The target is a DUF2218 domain-containing protein from Pseudomonadales.

Target sequence: MLKAIANVETASPSINMKKLLRHFSHKIEVQFDDHIGSASFPFGDAYLEAGESVLAIHVKADDEESMTRLQAVIADHLVRFASKETLTIQWESVTP

Starting minibinder sequence: QKISKETKKILKIIKIIVEEIEDKIIELFEEKKKKKVEELKKKGASAAEIINAAFAPPSDGELPIYNIFGDMLYFLEKLISQ

Backbone model:
Amino acid sequence: MLKAIANVETASPSINMKKLLRHFSHKIEVQFDDHIGSASFPFGDAYLEAGESVLAIHVKADDEESMTRLQAVIADHLVRFASKETLTIQWESVTP
Amino acid sequence: QKISKETKKILKIIKIIVEEIEDKIIELFEEKKKKKVEELKKKGASAAEIINAAFAPPSDGELPIYNIFGDMLYFLEKLISQ
Repeated sequence: MLKAIANVETASPSINMKKLLRHFSHKIEVQFDDHIGSASFPFGDAYLEAGESVLAIHVKADDEESMTRLQAVIADHLVRFASKETLTIQWESVTP
Repeated sequence: QKISKETKKILKIIKIIVEEIEDKIIELFEEKKKKKVEELKKKGASAAEIINAAFAPPSDGELPIYNIFGDMLYFLEKLISQ
């Protein structure tokens, strides 16, 4: 089980999280409120926390291919939805 | 400037309505993507090709429509927070 985190600085953490999760709710099982959210992809799981200026994105997947795909899917969507911002998304592996 | 408690209640209702409209718009775009995914399945496309198509981000033509609702929600949240 691989795990990674991205701490994305954004002017609108809750709005960006909800745009992302509302979009995916038509494809996969998601749950969210104004502050936290989760999504169950075929290739892994995501858990999101919307703070005041940071969107924390936690991901887990069974292998490197699935992790790469999960990270790319999330990043590609988030960057496109945040059209009025330039988001920097850096994934850091989480090792025990 | 502070807005009244009554005005905040109205803005919260408007926010819910905007979110519901956004969900309907997303549904329409996803039905189109679902049809493209089914075409790939009929052609015998790989599992990776099917997943990439199913999870492709919004097109350049779809994105402005998504962003209208994001802008509305941003301004509504900003007003409600005053």

Every structure and outcome here is computed, so a verdict on binding reflects a prediction and not a measured affinity.

## Position 60

What happens when the binder's loop residue Asp60 is swapped to Thr? Predicted affinity stays about the same. Asp60 forms a salt bridge with the target's Arg80, whereas Thr has no lasting contact, and binder Glu22 also slips away from target Arg22. The bridge seems dispensable, perhaps because water competes for these charges. The starting sequence remains the working design.

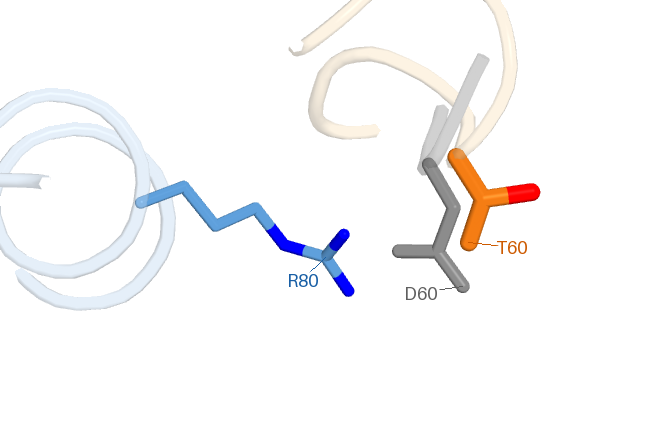
Asp60 to Thr near target Arg80, with the old side chain in gray, the new one in orange and target residues in blue. Here and below, any dashes link polar atoms that lie close in one sampled model; some don't hold up in repeat predictions, and the text doesn't count them.

## Position 51

How does the binder respond to Ile51 to Tyr, in its second helix? The swap is expected to make little difference. Ile rests against the target's Phe43, and the longer Tyr reaches Pro42 and Arg69 as well. Touching more of the target does not guarantee a gain, and Ile stays.

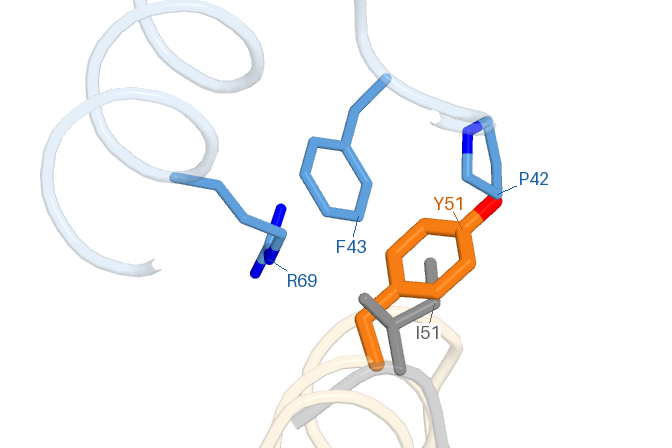
Ile51 to Tyr, with target Pro42, Phe43 and Arg69.

## Position 55

What about Phe55 to Trp, further along the same binder helix? Predicted affinity increases. Both rings sit among the target's Phe24, Lys27, Ile28, Phe41, Pro42, Phe43 and Val73, a largely hydrophobic pocket. Since the partners are unchanged, the likely explanation is that the larger ring fills the space more completely.

Elsewhere, binder Ile51 shifts from target Phe43 to Arg69, binder Lys33 moves away from the like charge of target Lys27, and binder Glu22 loosens its contact with target Arg22. This mutant becomes the working design.

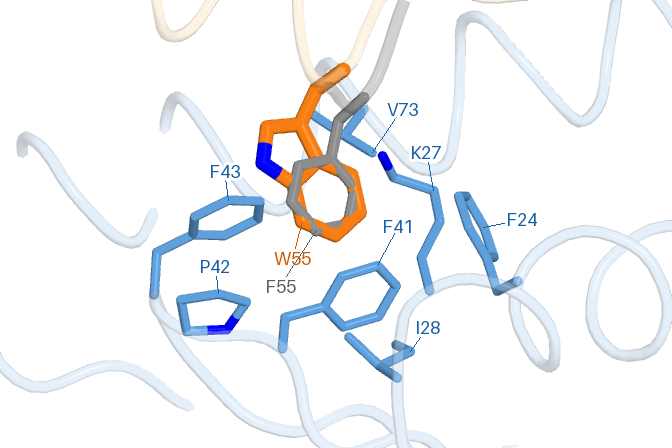
Phe55 to Trp among target Phe24, Lys27, Ile28, Phe41, Pro42, Phe43 and Val73.

## Position 51 again

With Trp55 in place, what does the binder's Ile51 to Lys do? It is expected to hurt. Lys lies against the target's Arg69 as Ile does, but it brings a positive charge close to another. Repulsion is the probable cause, which fits the earlier tolerance of uncharged Tyr. Ile is retained.

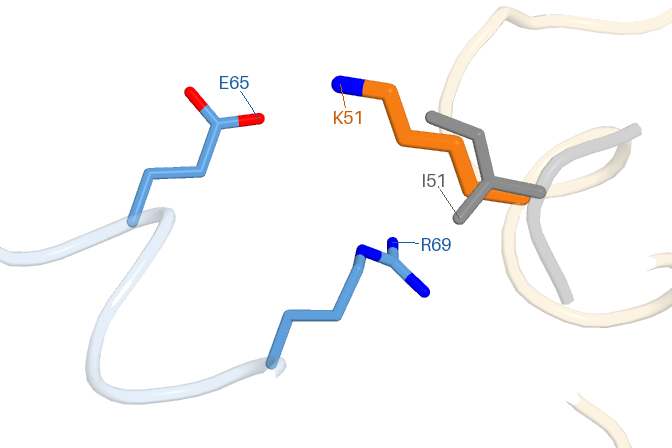
Ile51 to Lys, with target Glu65 and Arg69.

## Position 74

Does Tyr74 to Phe, in the binder's third helix, change anything? Predicted affinity hardly moves. Tyr leans on the target's Ile15, and Phe keeps that contact while also touching Ser12. The ring appears to be enough, with or without its hydroxyl. The working design keeps Tyr.

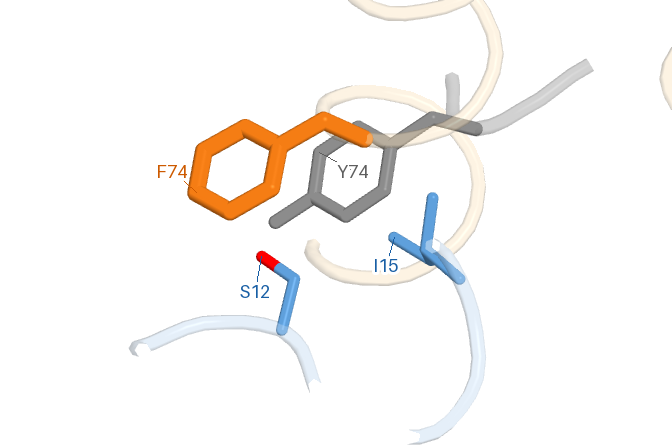
Tyr74 to Phe beside target Ser12 and Ile15.

## Positions 59 and 63

What follows from pairing Ser59 to Trp, in the binder's loop, with Leu63 to Tyr, in its third helix? Predicted affinity decreases. Ser59 has a backbone-mediated hydrogen bond with the target's Arg80, while Trp finds no stable partner. Tyr63 lies against Arg80 much as Leu does. The lost bond or the added bulk could be responsible, but neither swap can be blamed separately, and both are dropped.

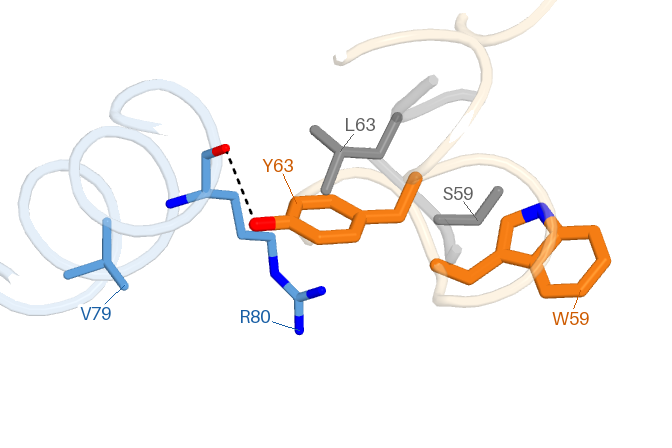
Ser59 to Trp and Leu63 to Tyr, with target Val79 and Arg80.

## Position 22

How does Glu22 to Trp, in the binder's first helix, fare? This swap is expected to help. In the working design, Glu only grazes the target's Arg22, whereas Trp settles against both Lys19 and Arg22. A broad aromatic ring can cover the hydrocarbon stems of these basic residues and interact favorably with their charges, which may be worth more than a loosely engaged acid. Trp22 joins the working design.

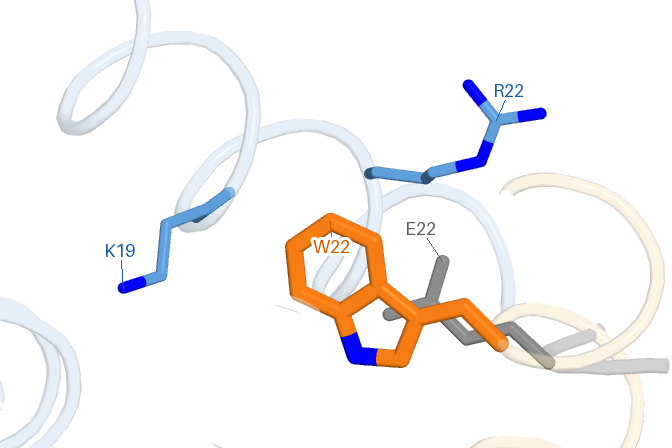
Glu22 to Trp beside target Lys19 and Arg22.

## Position 59

What if the binder's Ser59 is swapped to Thr on its own? Predicted affinity is essentially unchanged. In this background Ser merely brushes the target's Arg80, and so does Thr. The extra methyl group apparently has little to engage, and Ser stays.

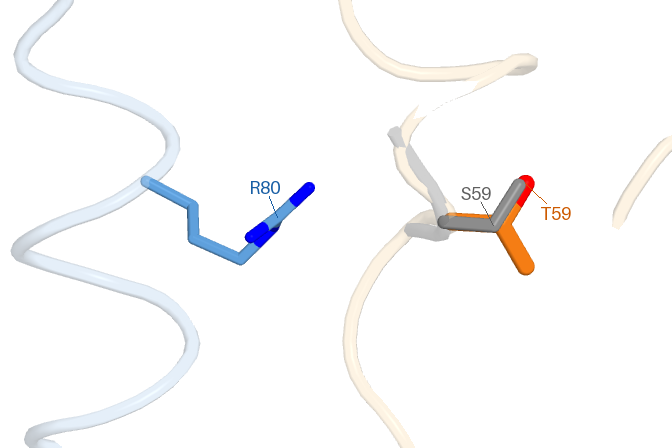
Ser59 to Thr near target Arg80.

## Positions 19 and 57

Where do Glu19 to Asp, in the binder's first helix, and Pro57 to Gln, in its loop, lead? Together they are expected to hurt. Glu19 rests on the target's Arg22, and Asp gains a salt bridge and a backbone-mediated hydrogen bond there. Pro57 fits against target Asp76, His77 and Arg80, while Gln gives up Asp76 and adds a hydrogen bond to Arg80. Binder Pro58 and Leu63 also pick up target His23 and Phe81, respectively.

These gains do not explain the decline. Losing proline's rigidity might, though the pair cannot establish that. Neither swap is kept.

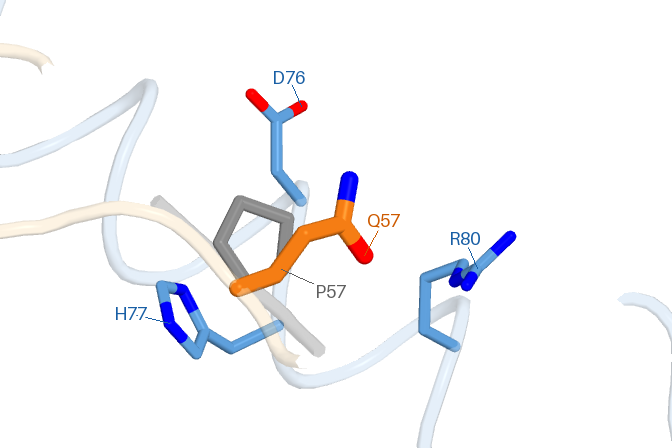
Pro57 to Gln, with target Asp76, His77 and Arg80.

## Position 23

What is the effect of Asp23 to Tyr, in the binder's first helix? Predicted affinity decreases sharply. Asp makes a salt bridge to the target's Arg22 and a hydrogen bond to His26. Tyr still touches His26 but makes neither bond.

The disturbance spreads: binder Glu30 shifts its packing from target Lys27 to His26, binder Tyr66 stops resting against target His23, and binder Lys33 approaches the like charge of Lys27. A new backbone hydrogen bond from binder Ala56 to target His77 does not make up for this. A short acid seems to fit this site especially well, and Asp23 remains.

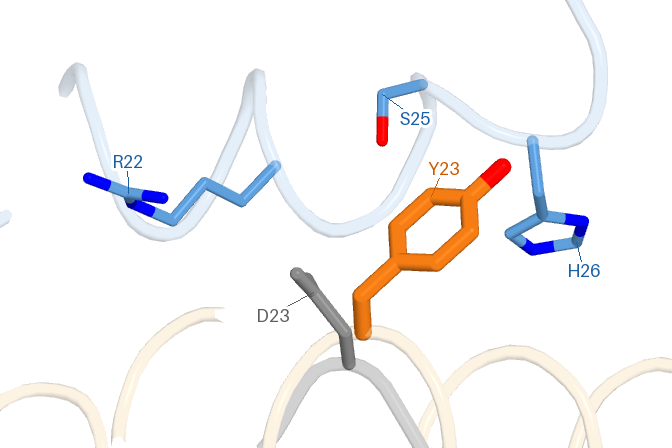
Asp23 to Tyr, with target Arg22, Ser25 and His26.

## Position 56

How does the binder's loop take Ala56 to Gly? The swap is expected to hurt. Ala makes only glancing contact with the target's His77, while Gly forms a backbone hydrogen bond to it, so the contacts alone would suggest the opposite. Glycine may make the loop more flexible and costlier to hold in place. The working design keeps Ala.

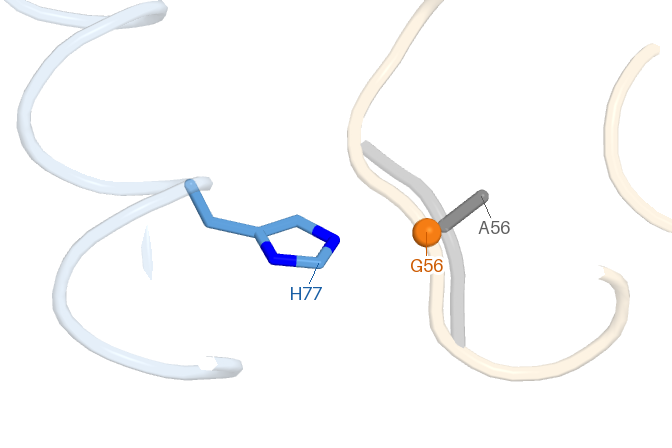
Ala56 to Gly beside target His77.

## Positions 26 and 27

What comes of Ile26 to Thr together with Glu27 to Asp, in the binder's first helix? Predicted affinity increases. Thr keeps Ile's contact with the target's His26, and Asp forms a hydrogen bond to that histidine, which Glu scarcely reaches. Meanwhile, binder Trp22 loses contact with target Arg22, and hydrogen bonds from binder Asn52 to target Arg69 and from the binder's Pro58 backbone to target Arg80 disappear.

Shorter polar groups may suit the imidazole ring of His26 better, but the credit belongs to the pair. Both swaps enter the working design.

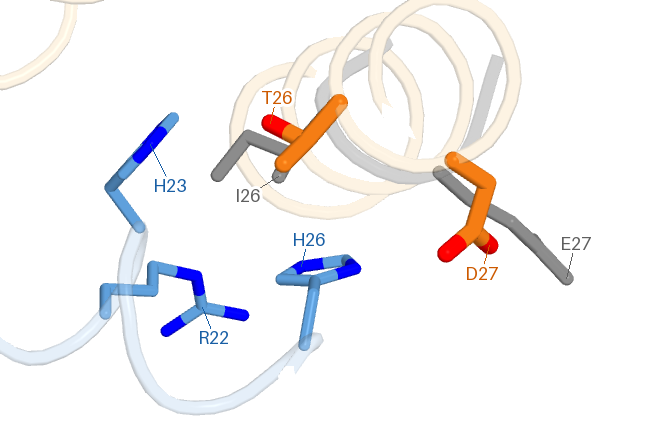
Ile26 to Thr and Glu27 to Asp, with target Arg22, His23 and His26.

## Positions 30 and 55

What happens with Glu30 to Trp in the binder's first helix and Trp55 to Gly in its second? Predicted affinity falls steeply, and the mutant cannot be placed on the target with confidence, so its contacts are unknown. The swaps remove Glu30's salt bridge with target Lys27 and the ring that fills the hydrophobic pocket. An emptied pocket is a plausible cause, although this mutant does not separate the two. Both are discarded.

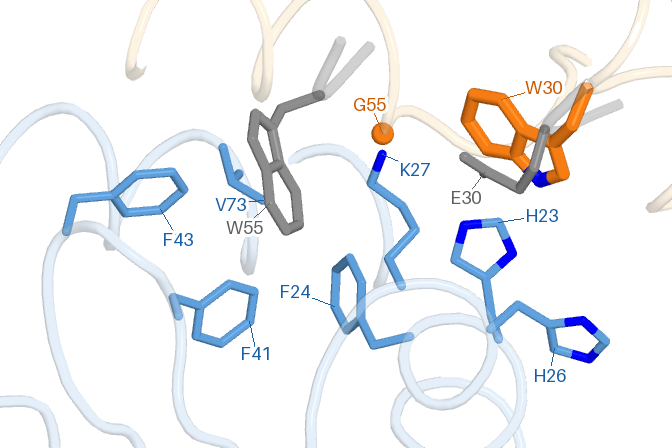
Glu30 to Trp and Trp55 to Gly, laid onto the earlier design's pose, with target Phe24, Lys27, Phe41, Phe43 and Val73 among the residues drawn.

## Position 57

What does the binder's Pro57 to Asn do alone? It is expected to hurt considerably. Asn keeps contact with the target's His77 and Arg80, reaches Phe81 and hydrogen bonds to the His77 backbone, but it loses Asp76. The earlier Gln also lost Asp76 while gaining a hydrogen bond. Both results suggest that proline's fit and its restraint on the loop outweigh an added polar contact. Pro57 stays.

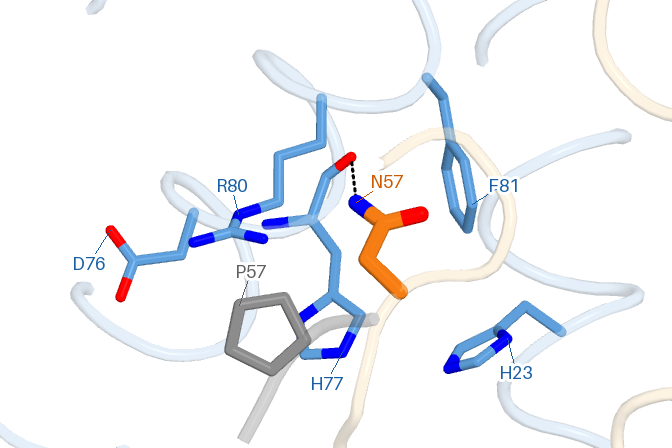
Pro57 to Asn, with target His23, Asp76, His77, Arg80 and Phe81.

## Position 70

How about Gly70 to Leu, in the binder's third helix? Predicted affinity decreases markedly. Gly is barely within reach of the target's Lys19, while Leu presses against Lys19 and Phe81. However, binder Trp22 loses Lys19, binder Tyr66 loses its hydrogen bond to target His23, and binder Asn67 loses its bond to the target's Arg80 backbone.

The hydrogen bonds from binder Asn52 and Pro58 return, without rescuing the result. Leu probably wedges into a space that needs to stay clear, so Gly is retained.

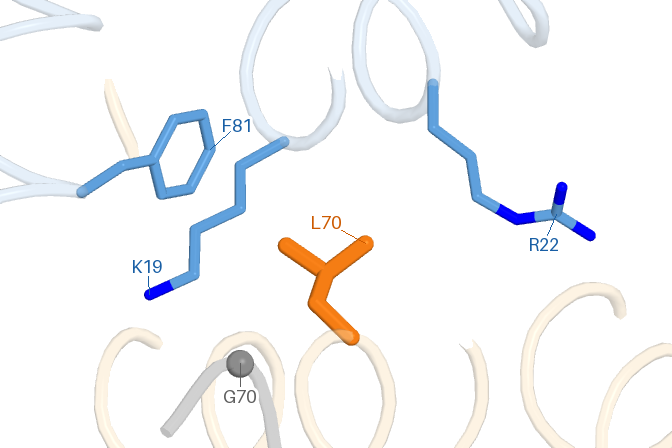
Gly70 to Leu, with target Lys19, Arg22 and Phe81.

## Positions 59 and 60

What is the result of combining Ser59 to Thr with Asp60 to Pro in the binder's loop? Predicted affinity holds about level. Neither residue at position 59 has a persistent target contact, and Pro gives up Asp60's salt bridge to target Arg80. As with Thr60, that loss appears to cost little. The working design is unchanged.

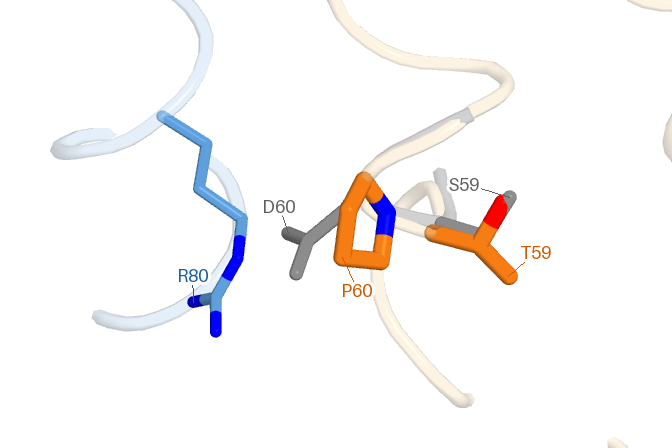
Ser59 to Thr and Asp60 to Pro near target Arg80.

## What the predictions favor

The best design carries Glu22 to Trp, Ile26 to Thr, Glu27 to Asp and Phe55 to Trp. Its modelled interface is confident, and its predicted affinity is far higher than that of the start.

Final sequence: QKISKETKKILKIIKIIVEEIWDKITDLFEEKKKKKVEELKKKGASAAEIINAAWAPPSDGELPIYNIFGDMLYFLEKLISQ

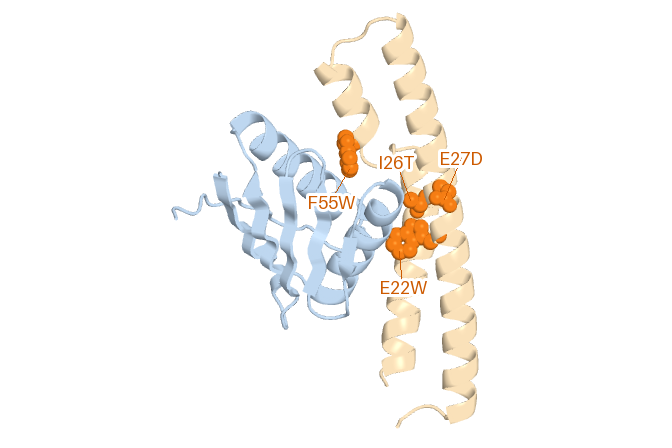
The whole final complex, with the target in pale blue, the binder in pale orange and side chains that differ from the start as orange spheres.

The predictions favor a large aromatic at binder position 55, with Trp ahead of Phe, in the pocket lined by target Phe24, Ile28, Phe41, Phe43 and Val73. Along the binder's first helix, they favor Trp22 beside target Lys19, Asp23 linking target Arg22 and His26, and the Thr26 and Asp27 pair facing His26. Binder Glu30 pairs with target Lys27, though its contribution is never isolated.

In the binder's loop, they favor Pro57 against target Asp76, His77 and Arg80, and Ala over Gly at position 56. In the third helix, they favor leaving room at Gly70, close to where binder Tyr66 and Asn67 hydrogen bond to the target. There is more freedom at binder positions 59 and 60 among the small residues tried, and at 74 between Tyr and Phe.

The predictions disfavor a positive charge at binder position 51 beside target Arg69, a bulky ring in place of Asp23, and new contacts bought at the apparent cost of loop rigidity or of established neighboring interactions.